The starting design was a nanobody bound, in the model, to a helix-turn-helix protein from Dermacoccaceae, with all three CDRs touching the target.

Target: MKTSKAAAPSESAVARLIGESRLMVLVAAQQPRTTSELADACFMSAPSASRHAAVLREAGLISSTRCGQTVVHAMTQLGALLLCGMNGC

Starting nanobody: QVQLQESGGGLVQAGGSLRLSCAVSGSVRRIMVMDWYRQAPGKQRELVASLGTGGNTYYADSVKGRFTITRDNAKNTVYLQMNSLKPEDTAVYYCHALVILPGPELRFGSYWGQGTQVTVSS

Numbering runs sequentially along each chain, without an antibody scheme. The nanobody's CDR2 sat against target E37, D40 and F43, and CDR1 against R33 and A41. CDR3 reached across E11, S12, E20 and the hydrophobic helix face of L23, M24 and V27. In the framework, Y37 hydrogen-bonded to target Q31. All structures and binding effects here, however plausible, were computed and not measured.

The first trial, T to S at position 53 in CDR2, ranked far higher. Threonine had rested against target F43, and serine kept that contact while adding a hydrogen bond to the backbone of D40. Dropping the methyl group probably let the hydroxyl settle into a tight spot. This became the working design.

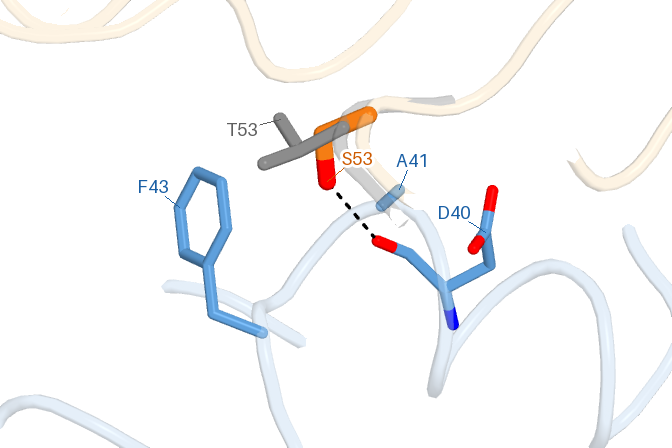
T to S at position 53 near target D40, A41 and F43, with the old side chain gray, the new one orange and target residues blue. Here and below, any dashes link polar atoms that lie close in one sampled model; only those that persist from model to model count as bonds in the text.

With G to L at position 52, also in CDR2, predicted affinity rose. Glycine had only grazed target D40, whereas leucine lay against R33, E37, D40 and A41, apparently filling a gap beside the nonpolar parts of those residues. Binder G54 now bonded backbone to backbone with D40, and N56 added a side-chain hydrogen bond to it. Although binder D35 lost its salt bridge with target R33, the net result was a gain, and L52 joined S53 in the working design.

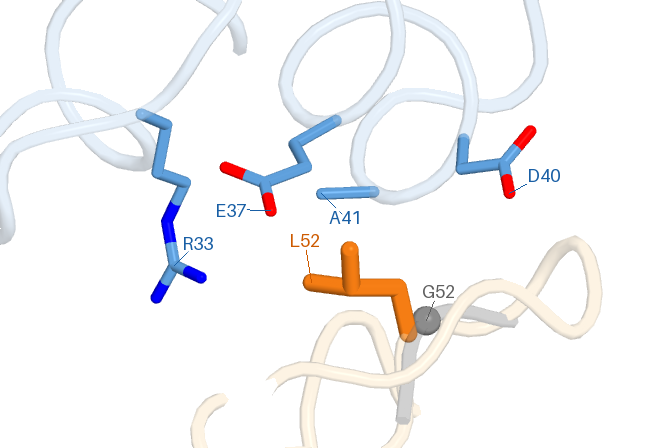
G to L at position 52, with target R33, E37, D40 and A41.

L to F at position 106 in CDR3 was predicted to be neutral. Leucine had leaned on target E20. Phenylalanine also reached A15, L23 and M24 and made a backbone hydrogen bond with S12, so the contacts alone did not explain the flat result. Leucine stayed.

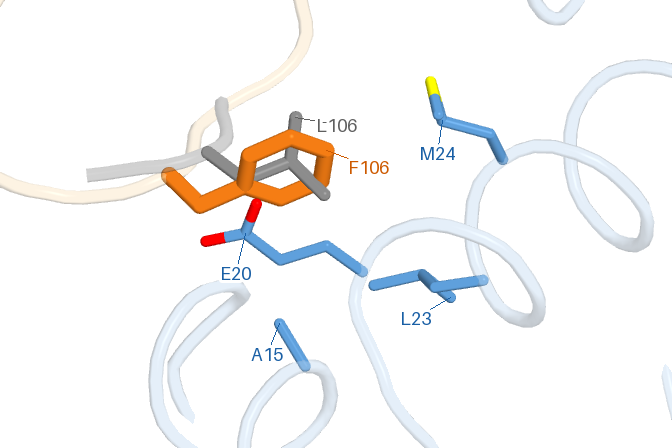
L to F at position 106, with target A15, E20, L23 and M24.

N to S at position 56 in CDR2 ranked about level and was not kept. Serine gave up asparagine's hydrogen bond to target S36 but preserved both side-chain and backbone bonds to D40, suggesting that S36 was the dispensable partner.

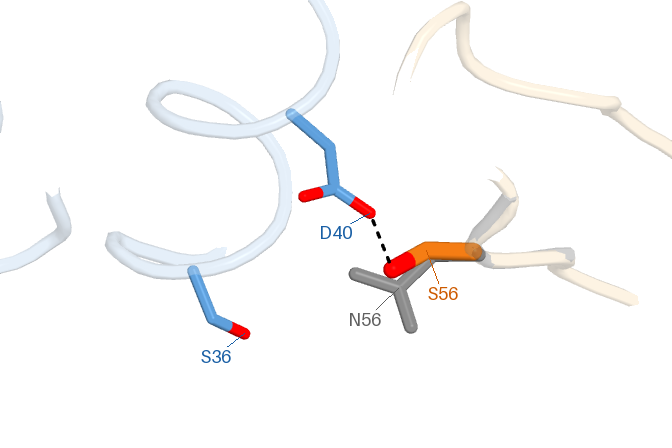
N to S at position 56, with target S36 and D40.

S to Y at position 53 came out far behind in the prediction. Tyrosine touched target A41 and F43 but lost serine's hydrogen bond to the D40 backbone. Binder M32 also lost A41, and N56 its bond to S36, as though the ring had pushed the surrounding interface out of place.

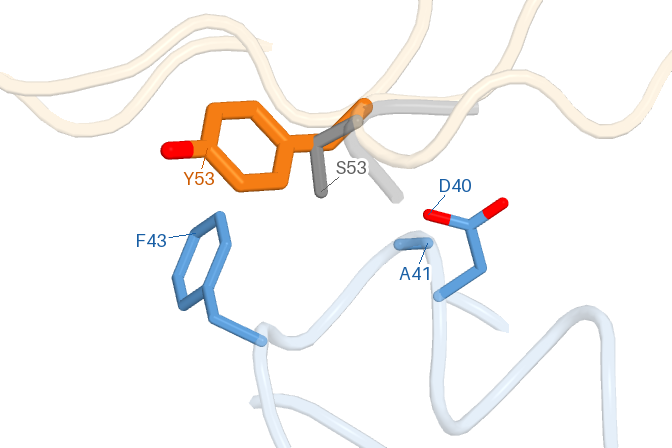
S to Y at position 53, with target D40, A41 and F43.

F to H at position 108 in CDR3 was expected to give a weaker binder. Phenylalanine had covered target E11, L23, M24 and V27. Histidine kept the backbone bond to E11, added a side-chain one and touched L83, but let go of L23 and M24. A polar ring was probably a poor match for this hydrophobic patch, even with the extra hydrogen bond.

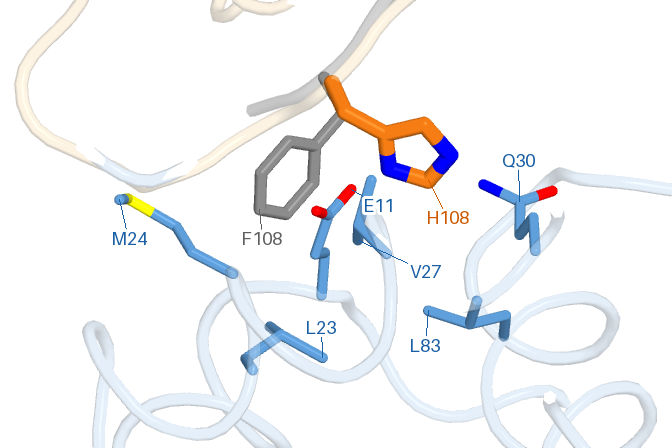
F to H at position 108, with target E11, L23, M24, V27 and L83.

E to Y at position 105 in CDR3 left predicted affinity essentially unchanged. Both side chains simply rested on target S12, so neither the charge nor the ring seemed to matter. The working design kept glutamate.

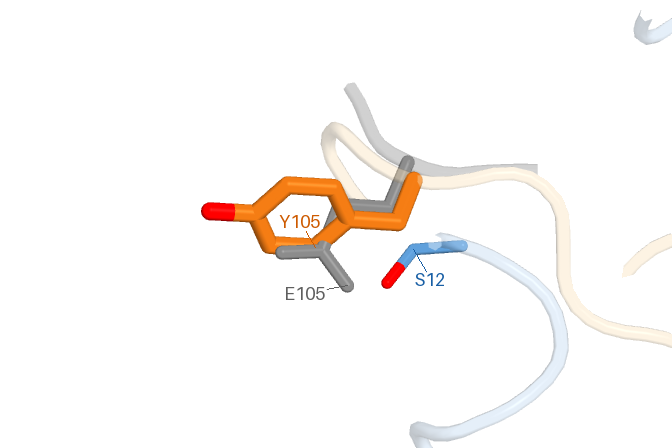
E to Y at position 105, with target S12.

R to S at position 30 in CDR1 came out even in the prediction and was not adopted. Serine still touched target F43, as arginine had, although binder I100 lost its own contact there. The long, charged side chain appeared unnecessary.

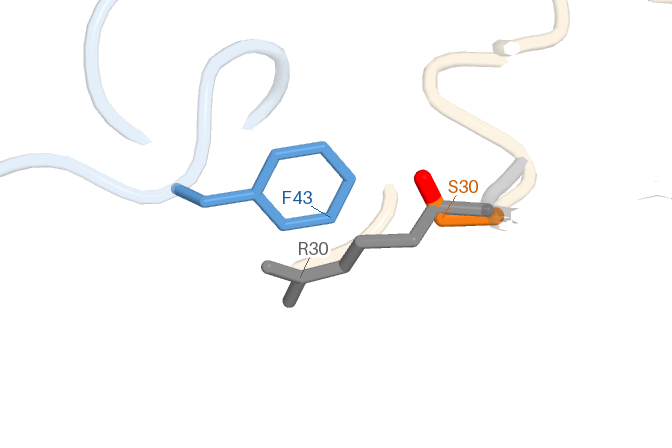
R to S at position 30, with target F43.

M to F at position 32 in CDR1 was predicted to be strongly deleterious. Methionine had nestled among target M24, A41 and F43, and the variant could not be placed reliably on the target. A rigid ring may not have fitted where a flexible chain did, but there were no trustworthy new contacts to check.

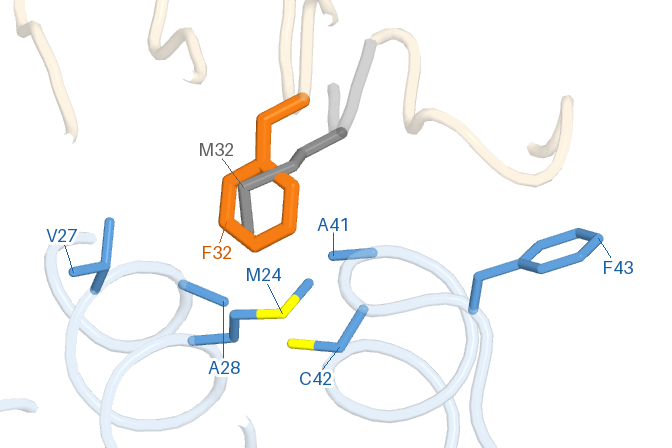
M to F at position 32, with target M24, V27, A41 and F43.

G to F at position 55 in CDR2 ranked far lower. Glycine had made only glancing contact with target D40, yet replacing it left the model without a dependable binding mode. The loop may have needed glycine's backbone freedom, or lacked room for a ring.

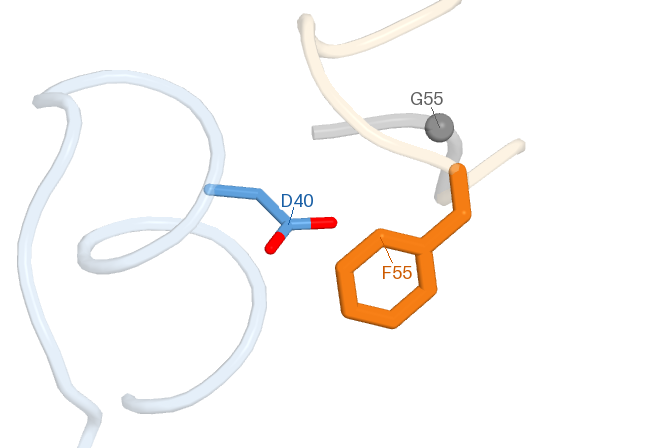
G to F at position 55, laid onto the earlier design's pose, with target D40.

Predicted affinity fell with R to Y at position 30. Tyrosine still met target F43, but binder M32 lost A41 and F43, and S53 lost F43 too. Since serine had been tolerated here, the likely problem was the ring disturbing its neighbours' packing.

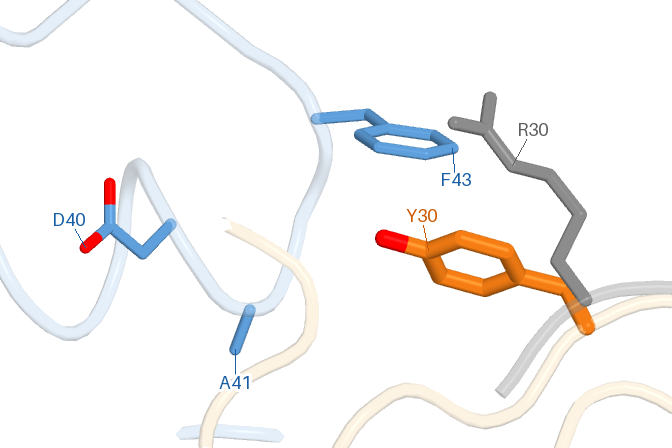
R to Y at position 30, with target D40, A41 and F43.

S to T at position 53, restoring the original residue with L52 now present, was expected to give a much weaker binder. Threonine touched target A41 and F43 and bonded to D40 through its own backbone, but serine's bond to the D40 backbone was gone, as was the backbone pairing of G54 with D40. Even one extra methyl group seemed too much here.

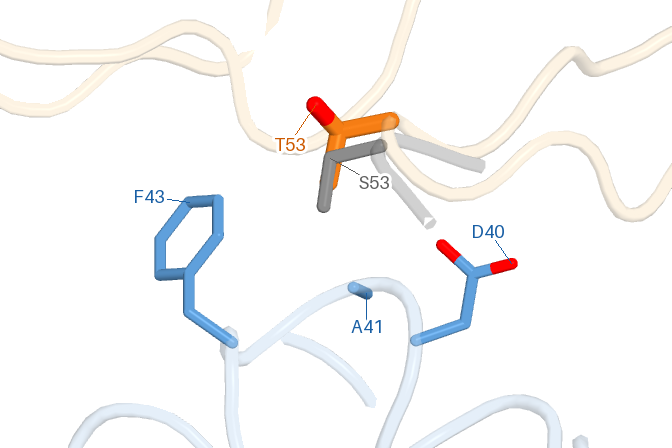
S to T at position 53, with target D40, A41 and F43.

For G to I at position 54 in CDR2, the prediction was strongly deleterious. Glycine had paired its backbone with that of target D40, and the variant yielded no credible complex. A branched side chain plausibly blocked that close approach or strained the turn.

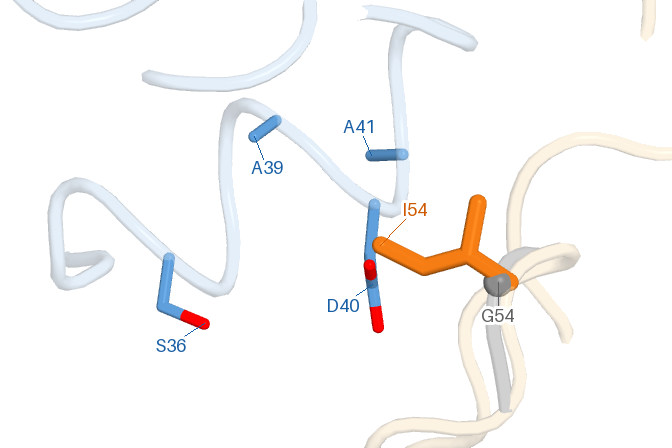
G to I at position 54, laid onto the earlier design's pose, with target S36, A39, D40 and A41.

L to R at position 52 brought a large fall in predicted affinity. Arginine formed a salt bridge with target E37, but put its positive charge near R33 and lost leucine's packing on R33 and A41. Backbone hydrogen bonds from binder G54 and N56 to D40 also disappeared. Repulsion and a disturbed loop probably outweighed the ion pair.

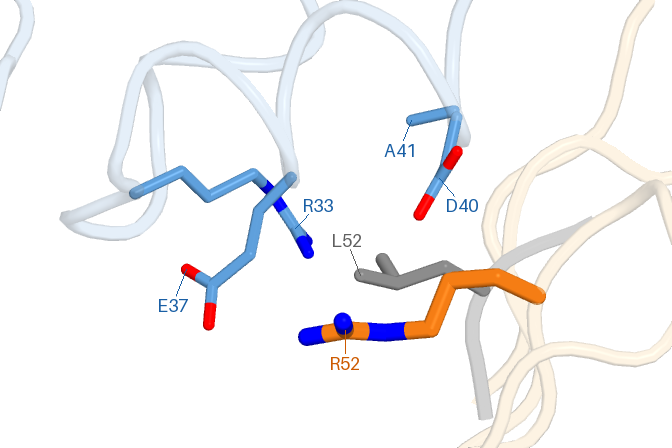
L to R at position 52, with target R33, E37, D40 and A41.

F to I at position 108 was neutral in the prediction, so phenylalanine remained. Isoleucine held the backbone bond to target E11 and the packing on M24 and V27. It lost L23, but binder L106 picked up L23 and M24. Set beside the histidine result, this suggested that hydrophobicity mattered more than a ring.

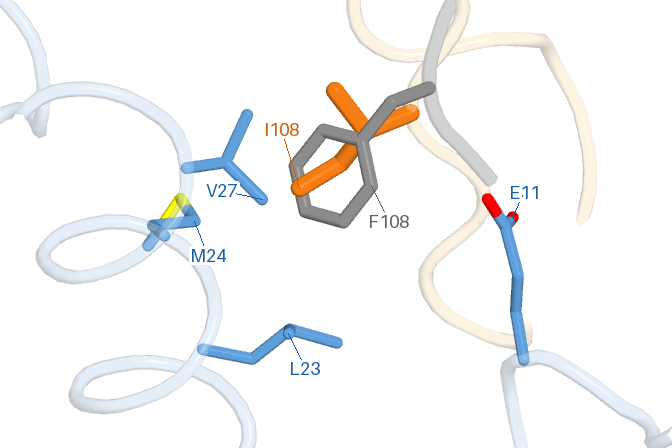
F to I at position 108, with target E11, L23, M24 and V27.

The substitution L to R at position 106 ranked much lower. Where leucine had packed against target E20, arginine merely brushed E11, S12, E20 and M24, with no salt bridge to either glutamate. Given that phenylalanine was tolerated, the position seemed to prefer a nonpolar side chain.

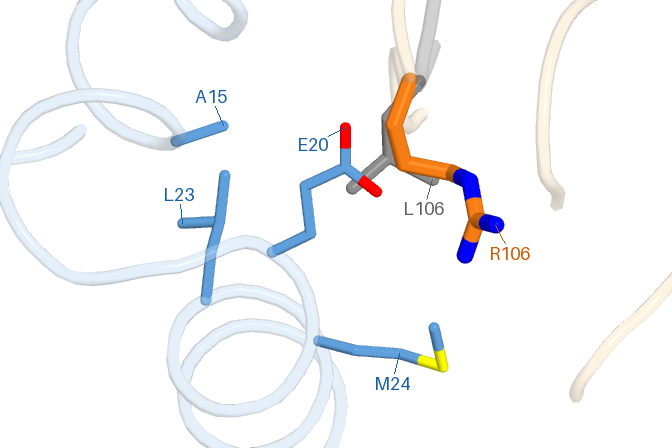
L to R at position 106, with target A15, E20, L23 and M24.

F to N at position 108 finished far behind in the prediction, with no reliable placement on the target. A small polar amide presumably could not replace phenylalanine over target L23, M24 and V27, consistent with the histidine and isoleucine results.

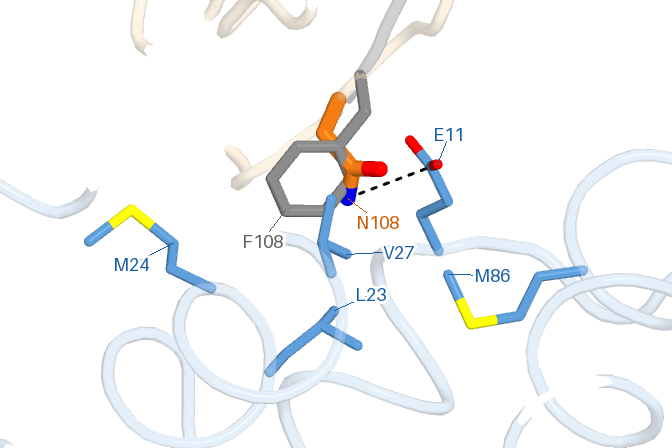
F to N at position 108, with target E11, L23, M24 and V27.

The best design overall carried two substitutions, T to S at position 53 and G to L at position 52. It ranked far higher than the start, and its interface was predicted with confidence.

Final nanobody: QVQLQESGGGLVQAGGSLRLSCAVSGSVRRIMVMDWYRQAPGKQRELVASLLSGGNTYYADSVKGRFTITRDNAKNTVYLQMNSLKPEDTAVYYCHALVILPGPELRFGSYWGQGTQVTVSS

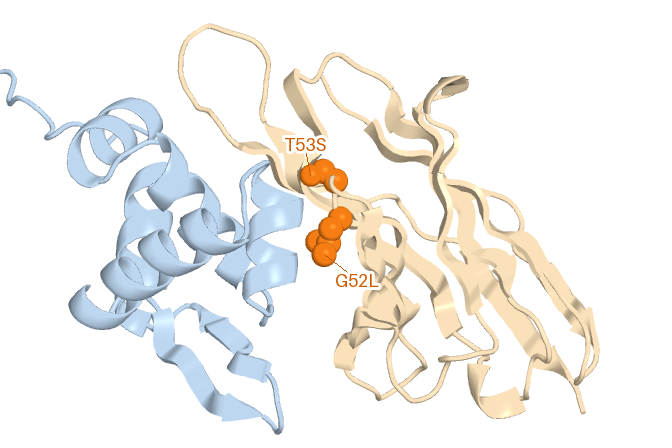
The whole final complex, with the target pale blue, the binder pale orange and the side chains that differ from the start as orange spheres.

Against this target, the predictions favored a compact CDR2 fitted closely around target D40. That meant leucine at binder position 52 against R33, E37 and A41, serine at 53 bonding to the D40 backbone, glycines at 54 and 55, and a small hydrogen-bonding residue, N or S, at 56. They also favored flexible methionine at 32 among target M24, A41 and F43, and hydrophobic CDR3 residues: F or I at 108 over the M24 and V27 patch, and L or F at 106 beside E20. Position 105 accepted E or Y, and position 30 accepted R or S. What they disfavored was extra bulk at 53 through 55, aromatic rings at 30 or 32, polar residues at 108, and arginine at 52 or 106, however inviting the nearby acidic residues looked.